Client: The target is a type II toxin-antitoxin system RelE/ParE family toxin: MIGANKLPSGKSPIEDFLDSLSSKEAQKLTWVLSLIEEMETVSTKFYKQLSNCDGIIEVRAQIGKNNFRLLGFEDKGTFVVLTNGFKKKNQKVPKSEINLAQQRKTEYLSRGENHE

The starting nanobody, numbered sequentially along its chain, is: EVQLVESGGGVVQPGGSLRLSCAASGFPFSKLDMYWYRQAAGIERELIASITNNGDYLYVDSVKGRFTISRDNSENTMYLQMNSLRAEDTGLYYCAKLNPKLVLTGGGLRLSDKVWGQGTLVTVSS

Here is the predicted structure of the unmutated complex.
């Protein structure tokens, strides 16, 4: 199951990011997300855990020349929480985006998400 | 008004072939991604293949090399060519589309519910 983090302010950074994209771009990302949600094993073409980034995962999509990334983390094994998205301009994921994802993960988990 | 109608199912022996069709109406088929699912008795529906409006595609490992997904936008129809069928391919086969809008739930993004056809039964038995 995939969810988008909602900040304490009530804003959803992933929703805002998807709304900023063209129709075709948003559709491609949604297609990739649906594949990740439906498949037990997902190709690294679409989904990858980033090494040494405190459990940050990366959703990967490309349309035309543009590379898109959604960062997030796995919560309770089967739930993926997405924290931020961006258009990748270089071959490496920017450290600022990784740091933002880690910060949002920590804040999300500090809420004591009570699933009981 | 949205309708998805699967056809082409039947009884076939192991190693045989079937071609499934999904006739779509009531929405702009050529602009949407489409999905094939199957459901064996006592098991939840599983994704087996998907095709985008651009013709990009994906197969799960269990059908890769045996099944071919395709679409004909001029006929509003998606197809699944199933070759080298095995007993474990037996089940109801459904076509589906996503709702085009994303839905947020409780501090998280959830994908919209899918719209399903009625299913077509495939039985592979010797």
């Amino acid at each position: 199951m995939i969810g988008a983090n909602k900040l304490p302010s009530g804003k959803s950074p992933i929703e805002d990011f998807l709304d900023s994209l063209s129709s075709k771009e948003a559709q491609k990302l949604t297609w990739v997300l649906s594949l990740i949600e439906e498949m037990e094993t997902v190709s690294t073409k679409f989904y990858k855990q980033l090494s040494n980034c405190d459990g940050i995962i990366e959703v990967r999509a490309q349309i035309g020349k543009n590379n898109f990334r959604l960062l997030g983390f796995e919560d309770k094994g089967t739930f993926v929480v997405l924290t931020n998205g961006f258009k990748k301009k270089n071959q490496k994921v920017p450290k600022s985006e990784i740091n933002l994802a880690q910060q949002r993960k920590t804040e999300y988990l500090s809420r004591g998400e009570n699933h009981e | 008004e949205v309708q998805l109608v699967e056809s082409g199912g039947g009884v076939v022996q192991p190693g045989g072939s079937l071609r499934l069709s999904c006739a779509a109406s009531g929405f702009p088929f050529s602009k949407l991604d489409m999905y094939w699912y199957r459901q064996a008795a006592g098991i939840e529906r599983e994704l087996i293949a998907s095709i985008t409006n651009n013709g990009d595609y994906l197969y799960v490992d269990s059908v890769k090399g045996r099944f071919t997904i395709s679409r004909d936008n001029s006929e509003n129809t998606m197809y699944l060519q199933m070759n080298s069928l095995r007993a474990e391919d037996t089940g109801l086969y459904y076509c589906a589309k996503l709702n085009p809008k994303l839905v947020l739930t409780g501090g998280g993004l959830r994908l919209s519910d899918k719209v399903w056809g009625q299913g077509t039964l495939v039985t592979v038995s010797s």

Consultant: All structures and outcomes here are computed predictions, with no experiment to confirm them.

Client: Binder Tyr57 only grazes target Trp31. Is tyrosine 57 to threonine a gain-of-affinity mutation?

Consultant: No, it reduces predicted affinity. The mutant cannot be placed reliably on the toxin, and so faint a contact doesn't explain why.

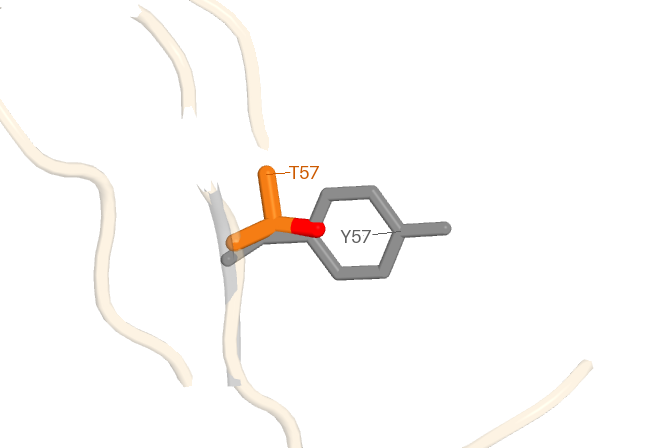
Tyrosine 57 to threonine, with no target residue near enough to draw; close-ups show old side chains gray, new ones orange and target residues blue. In every panel, a dashed line is a polar contact in that particular model; the text counts only contacts that most of the models share.

Client: Binder Asp33 hydrogen-bonds to target Gln27 and rests against it and Trp31. What does aspartate 33 to threonine do to the interaction?

Consultant: It loosens the predicted interaction and leaves the binding position uncertain. Threonine may lose the bond without adding enough packing to compensate.

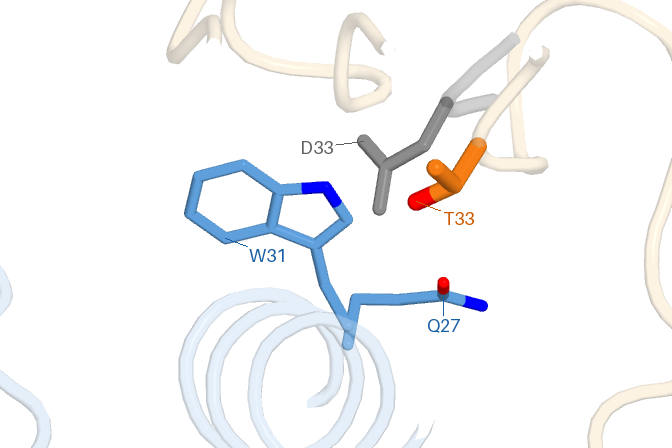
Aspartate 33 to threonine, beside target Gln27 and Trp31.

Client: Binder Ser50 touches and hydrogen-bonds to target Trp31. How does serine 50 to arginine stack up against the working design?

Consultant: Behind it on predicted binding, with no dependable arrangement of the complex. Arginine is probably too bulky this close to the tryptophan.

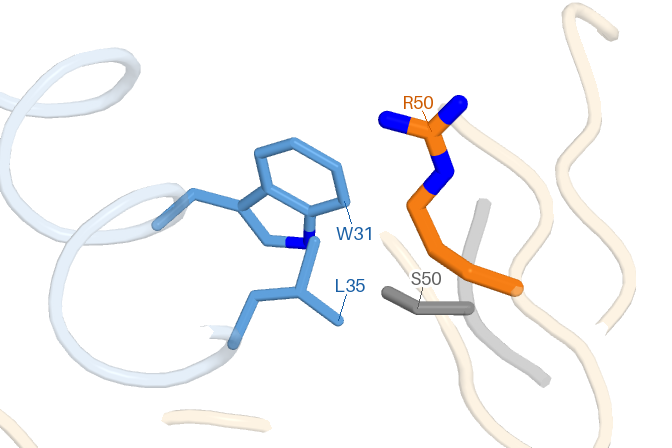
Serine 50 to arginine, beside target Trp31 and Leu35.

Client: Binder Gly108, in CDR3, brushes target Gly3 and Ala4. Is binding better after glycine 108 to arginine?

Consultant: Better, yes, as predicted, and this becomes the working design. Arg108 lies against target Met1, His115 and Glu116, hydrogen-bonding to the backbone of the latter two. Its length probably helps by reaching both ends of the toxin chain.

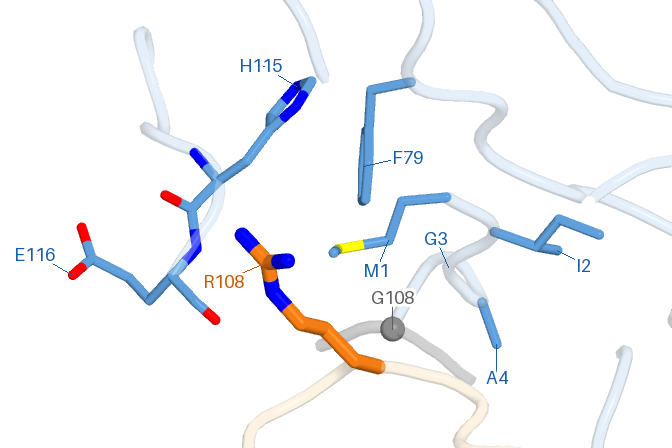
Glycine 108 to arginine, with target Met1, Phe79, His115 and Glu116.

Client: Binder Asp56 forms a salt bridge with target Lys28, Leu104 contacts target Glu15, and Gly107 skims target Gly3 and Ala4. Does combining aspartate 56 to serine, leucine 104 to glutamate and glycine 107 to alanine gain or lose affinity?

Consultant: It loses a great deal of predicted affinity, and its placement is unreliable. Removing the salt bridge and putting a negative charge near target Glu15 could both hurt, but neither is isolated.

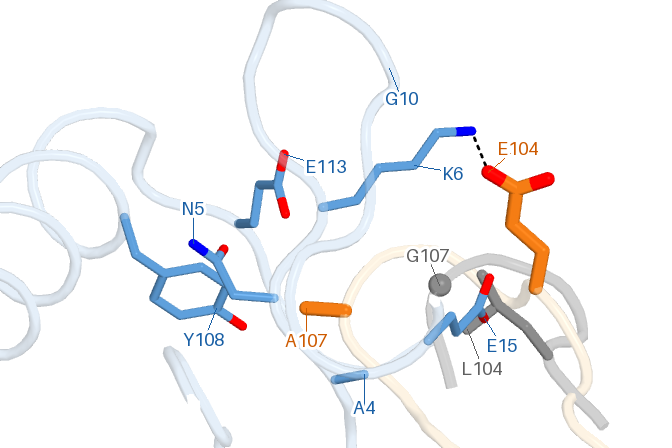
Glycine 107 to alanine and leucine 104 to glutamate, with target Ala4, Lys6 and Glu15.

Client: The backbone of binder Lys31 hydrogen-bonds to target Gln27. Does lysine 31 to leucine weaken or strengthen binding?

Consultant: It weakens predicted binding, although that bond survives. Binder Tyr37 and Leu109 lose packing against target Glu38 and Ala4 respectively, and Arg108 loses its bond to target Glu116. The cost may be indirect.

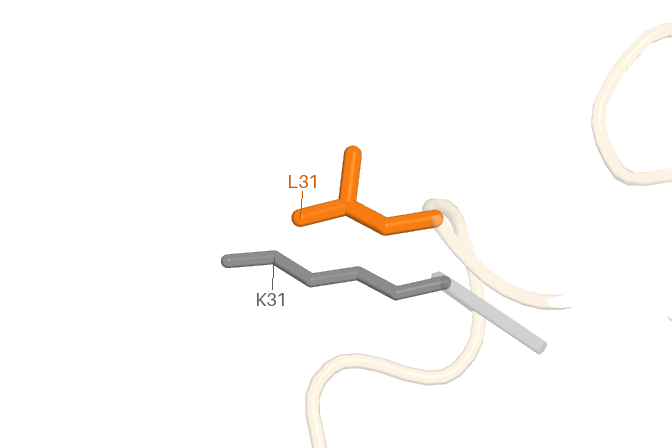
Lysine 31 to leucine, with no target residue close enough to show.

Client: Binder Gly107 hardly meets target Gly3 and Ala4. Does glycine 107 to tyrosine bring a gain in affinity?

Consultant: No, predicted affinity is about unchanged, so glycine stays. Tyr107 makes a backbone hydrogen bond with target Ala4, touches target Asn5 and Lys6, and bonds to target Arg111, while binder Arg108 loses its bond to target Glu116. Extra contacts need not mean a net gain.

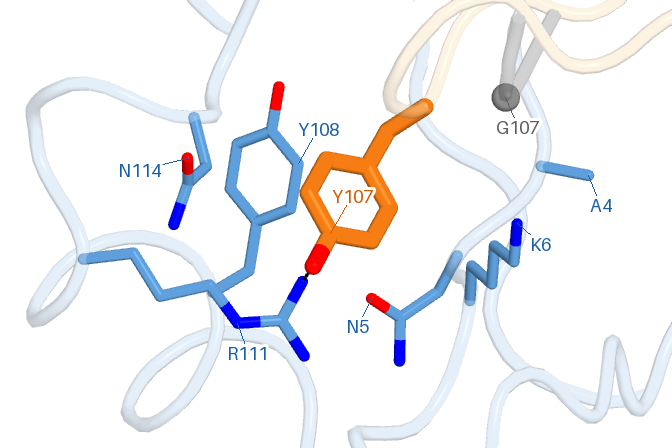
Glycine 107 to tyrosine, with target Ala4, Asn5, Lys6 and Arg111.

Client: Returning to binder Ser50 and its bond to target Trp31, what does serine 50 to aspartate do to the interaction?

Consultant: It greatly loosens the modelled interaction, leaving no trustworthy pose. Burying a charge beside the tryptophan is probably costly, which would fit the arginine result too.

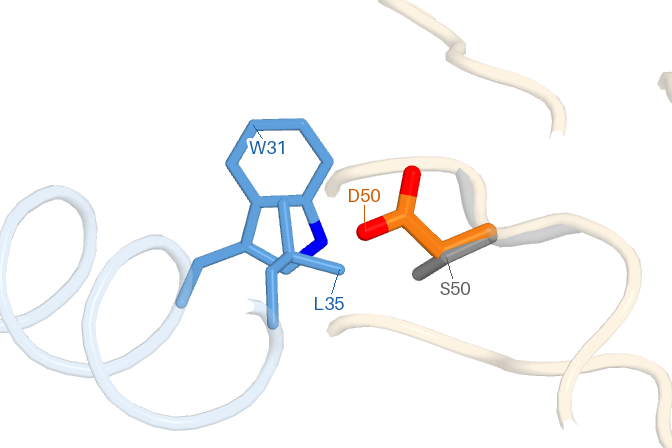
Serine 50 to aspartate, laid onto the earlier design's pose, with target Trp31 and Leu35.

Client: Binder Tyr35 leans on target Trp31 and hydrogen-bonds to target Ser34. How does tyrosine 35 to phenylalanine compare with the working design?

Consultant: Roughly level on predicted binding, and it isn't kept. The ring still meets Trp31, so the hydroxyl's bond seems dispensable.

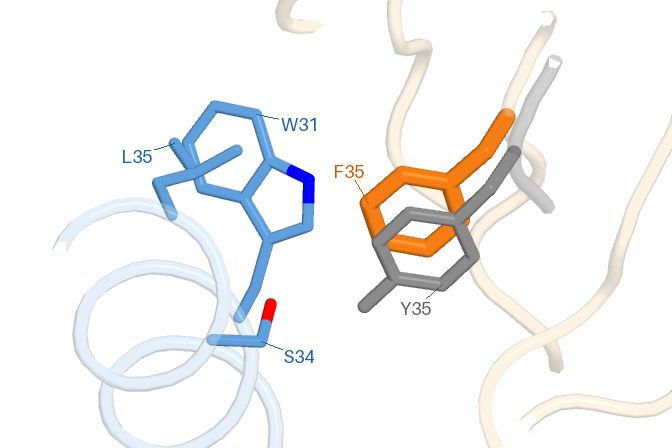
Tyrosine 35 to phenylalanine, with target Trp31, Ser34 and Leu35.

Client: Binder Thr52, in CDR2, also sits against target Trp31. Is binding better after threonine 52 to asparagine, or not?

Consultant: Predicted binding is better, and the mutation is carried forward. Asn52 keeps that contact, binder Asn53 gains a hydrogen bond to target Gln27, and binder Asp56 now touches Trp31. The benefit may come from how the surrounding loop settles.

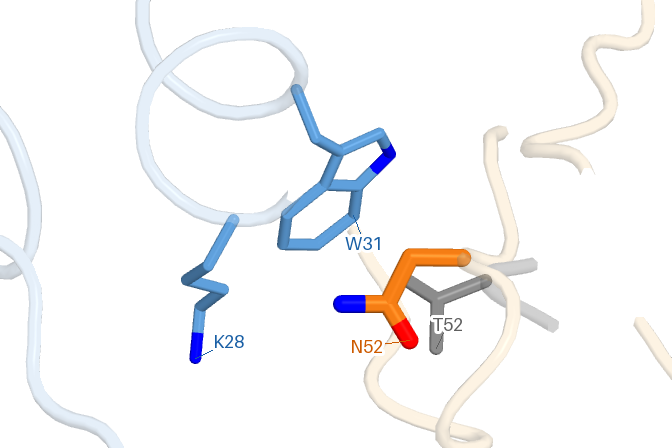
Threonine 52 to asparagine, with target Lys28 and Trp31.

Client: Binder Asp33 bonds to target Gln27 and touches Trp31, Leu104 meets target Glu15, and Leu111 meets target Ser34 and Glu37. Is affinity gained or lost with aspartate 33 to leucine, leucine 104 to tryptophan and leucine 111 to serine together?

Consultant: The mutant gains predicted affinity and becomes the working design. Leu33 nestles against target Thr30 and Trp31, Trp104 spreads over target Ile2, Gly3, Ala4, Glu15 and Leu18, and Ser111 hydrogen-bonds to target Glu37. Broader nonpolar packing may outweigh the bonds to target Gln27 lost from binder positions 31 and 33, though no single mutation can take the credit.

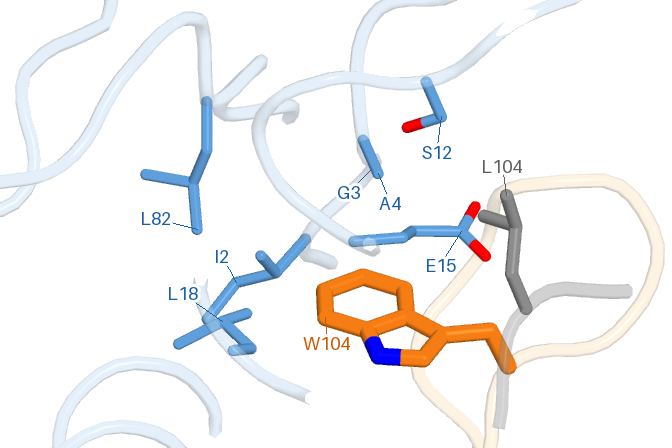
Leucine 104 to tryptophan, with target Ile2, Gly3, Ala4, Glu15 and Leu18.

Client: Binder Leu58 sits on a hydrophobic patch of target Trp31, Leu35, Met39 and Phe46. Does leucine 58 to alanine weaken or strengthen binding?

Consultant: It strengthens predicted binding and is kept. Ala58 reaches the same patch, while binder Val60 now meets target Met39 and the backbone of binder Asp61 bonds to target Thr41. The smaller side chain probably lets the neighbouring framework draw closer.

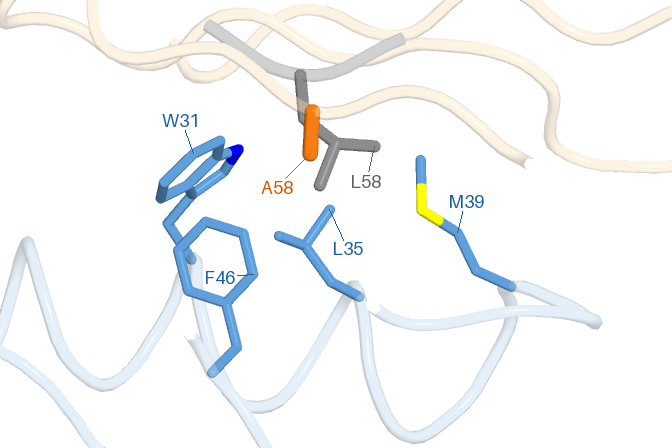
Leucine 58 to alanine, with target Trp31, Leu35, Met39 and Phe46.

Client: Binder Ser50 bonds to target Trp31, Gly107 now pairs backbones with target Ala4, and Ser111 now only skims target Glu37 and Glu38. Do serine 50 to glycine, glycine 107 to tyrosine and serine 111 to asparagine make a gain-of-affinity mutant?

Consultant: No, predicted affinity falls sharply. Gly50 loses the Trp31 bond, Tyr107 keeps its pairing and touches target Lys6, and Asn111 scarcely reaches target Glu38. Since Tyr107 alone is neutral in an earlier design, losing the Ser50 hydroxyl is a plausible but unproven cause.

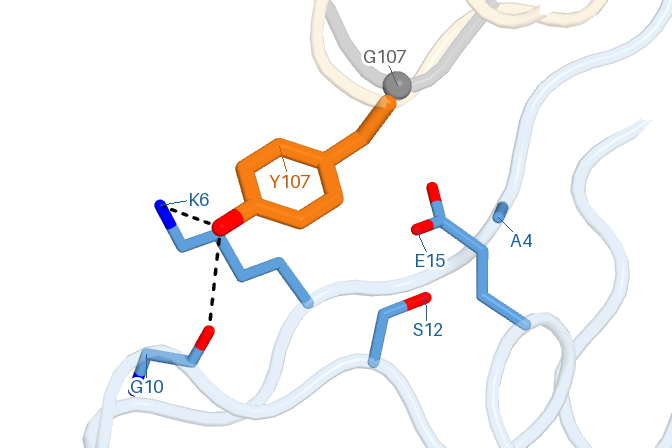
Glycine 107 to tyrosine, with target Ala4, Lys6 and Glu15.

Client: Binder Leu33 contacts target Thr30 and Trp31, and Ala58 the hydrophobic patch. Binder Arg108 touches target Met1 and Phe79 and bonds to the backbone of target His115. What do leucine 33 to proline, alanine 58 to isoleucine and arginine 108 to leucine do together?

Consultant: They loosen the predicted interaction severely. Pro33 retains only Trp31, and Leu108 only Phe79. Ile58 still covers the patch, but binder Val60 leaves target Met39 and Asp61 loses its bond to target Thr41. That fits bulk at 58 holding the framework away, though any of these mutations could contribute.

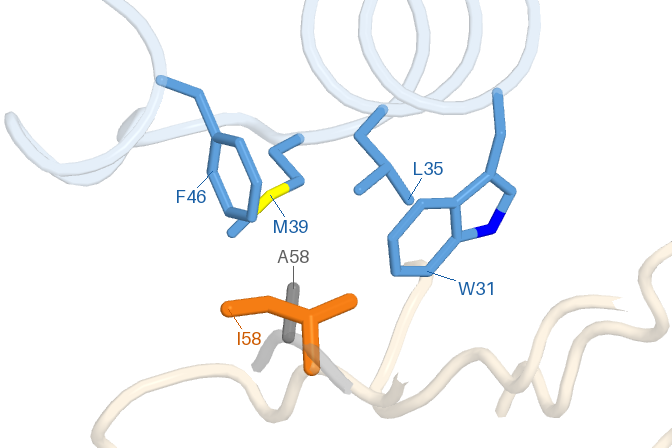
Alanine 58 to isoleucine, with target Trp31, Leu35, Met39 and Phe46.

Client: Binder Asp56 pairs its charge with target Lys28 and touches target Trp31. How does aspartate 56 to tyrosine stack up against the working design?

Consultant: Far behind it on predicted binding. Tyr56 touches both residues but cannot form the salt bridge, and binder Asp61 loses its bond to target Thr41. A ring appears to be a poor replacement for the negative charge.

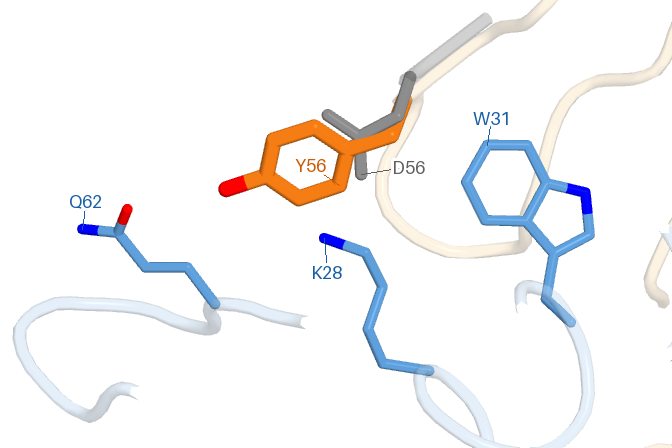
Aspartate 56 to tyrosine, with target Lys28, Trp31 and Gln62.

Client: Binder Leu33 meets target Thr30 and Trp31, Tyr59 grazes target Met39 and Thr41, and Leu102 lies against target Leu18 and Thr30, its backbone bonding to the latter. Is binding better after leucine 33 to tyrosine, tyrosine 59 to phenylalanine and leucine 102 to isoleucine?

Consultant: No, it is predicted to be worse. Tyr33 trades target Thr30 for Gln27, bonding to its backbone, Phe59 stays peripheral, and Ile102 keeps its packing but loses the hydrogen bond. A poorer hold on Thr30 may matter, but the effects can't be separated.

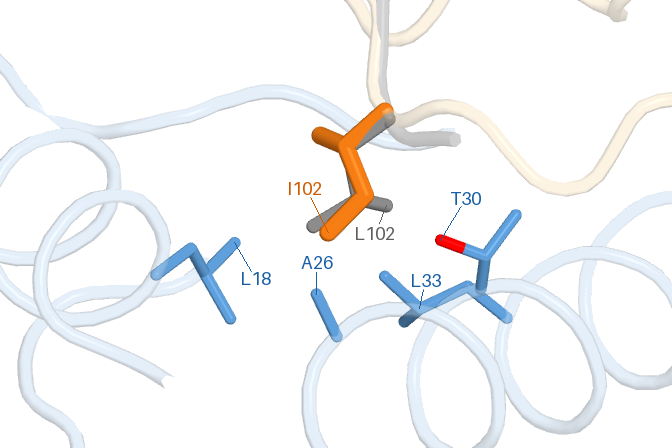
Leucine 102 to isoleucine, with target Leu18, Ala26, Thr30 and Leu33.

Client: Binder Gly107 shares a backbone hydrogen bond with target Ala4. Does glycine 107 to serine gain or lose affinity?

Consultant: Neither; predicted affinity is essentially conserved, and glycine stays. The bond persists, presumably because it needs no side chain, though binder Trp104 loses contact with target Ile2 and Glu15.

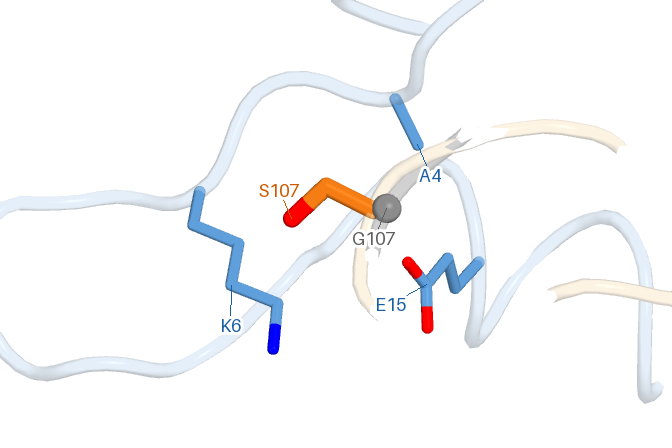
Glycine 107 to serine, with target Ala4, Lys6 and Glu15.

Client: Binder Leu98 only brushes target Thr30 and Ser34. Does leucine 98 to isoleucine weaken or strengthen binding?

Consultant: Neither; predicted binding is about steady, and leucine stays. Ile98 makes no consistent target contact, which suggests a marginal position.

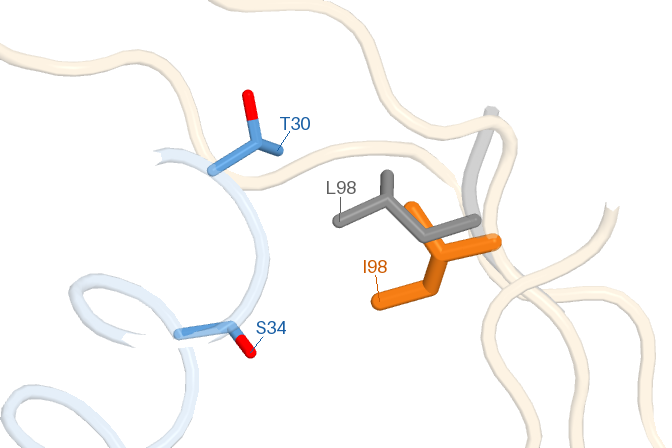
Leucine 98 to isoleucine, with target Thr30 and Ser34.

Client: Which design comes out best overall?

Consultant: The one combining aspartate 33 to leucine, threonine 52 to asparagine, leucine 58 to alanine, leucine 104 to tryptophan, glycine 108 to arginine and leucine 111 to serine. It is predicted to bind far better than the start, with a confidently modelled interface.

Its sequence is: EVQLVESGGGVVQPGGSLRLSCAASGFPFSKLLMYWYRQAAGIERELIASINNNGDYAYVDSVKGRFTISRDNSENTMYLQMNSLRAEDTGLYYCAKLNPKLVWTGGRLRSSDKVWGQGTLVTVSS

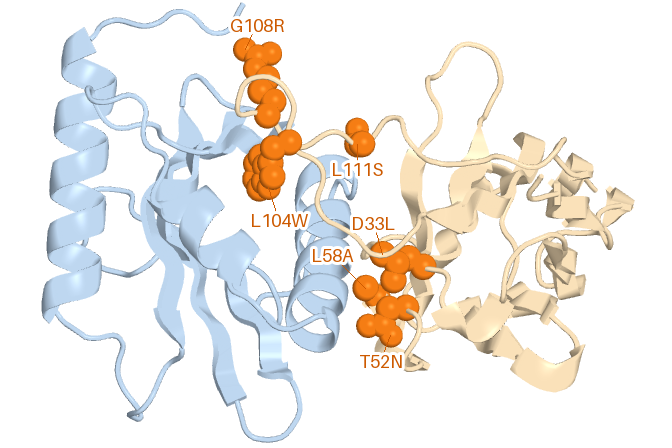
The final complex, with the target pale blue, the binder pale orange and side chains that differ from the start as orange spheres.

Client: What does this target want from a binder?

Consultant: The predictions favor a close fit around the helix carrying target Trp31. On the binder, that means a small, neutral hydrogen-bonding serine at 50, asparagine at 52, a negative charge at 56 facing target Lys28, and a small side chain at 58.

In CDR3, they favor a long, hydrogen-bonding arginine at 108, alongside backbone pairing from 107 and 109 to the toxin's first strand. Nonpolar binder Leu33, Leu102 and Trp104 supply packing, although their support comes only from combined mutations. Binder Tyr37 and Lys114 engage target Glu38 but are untested.

They argue against charge or bulk at binder position 50, losing the acid at 56, enlarging 58, threonine at 33 or 57, and leucine at 31. The single mutations tried at 35, 98 and 107 offer no predicted gain.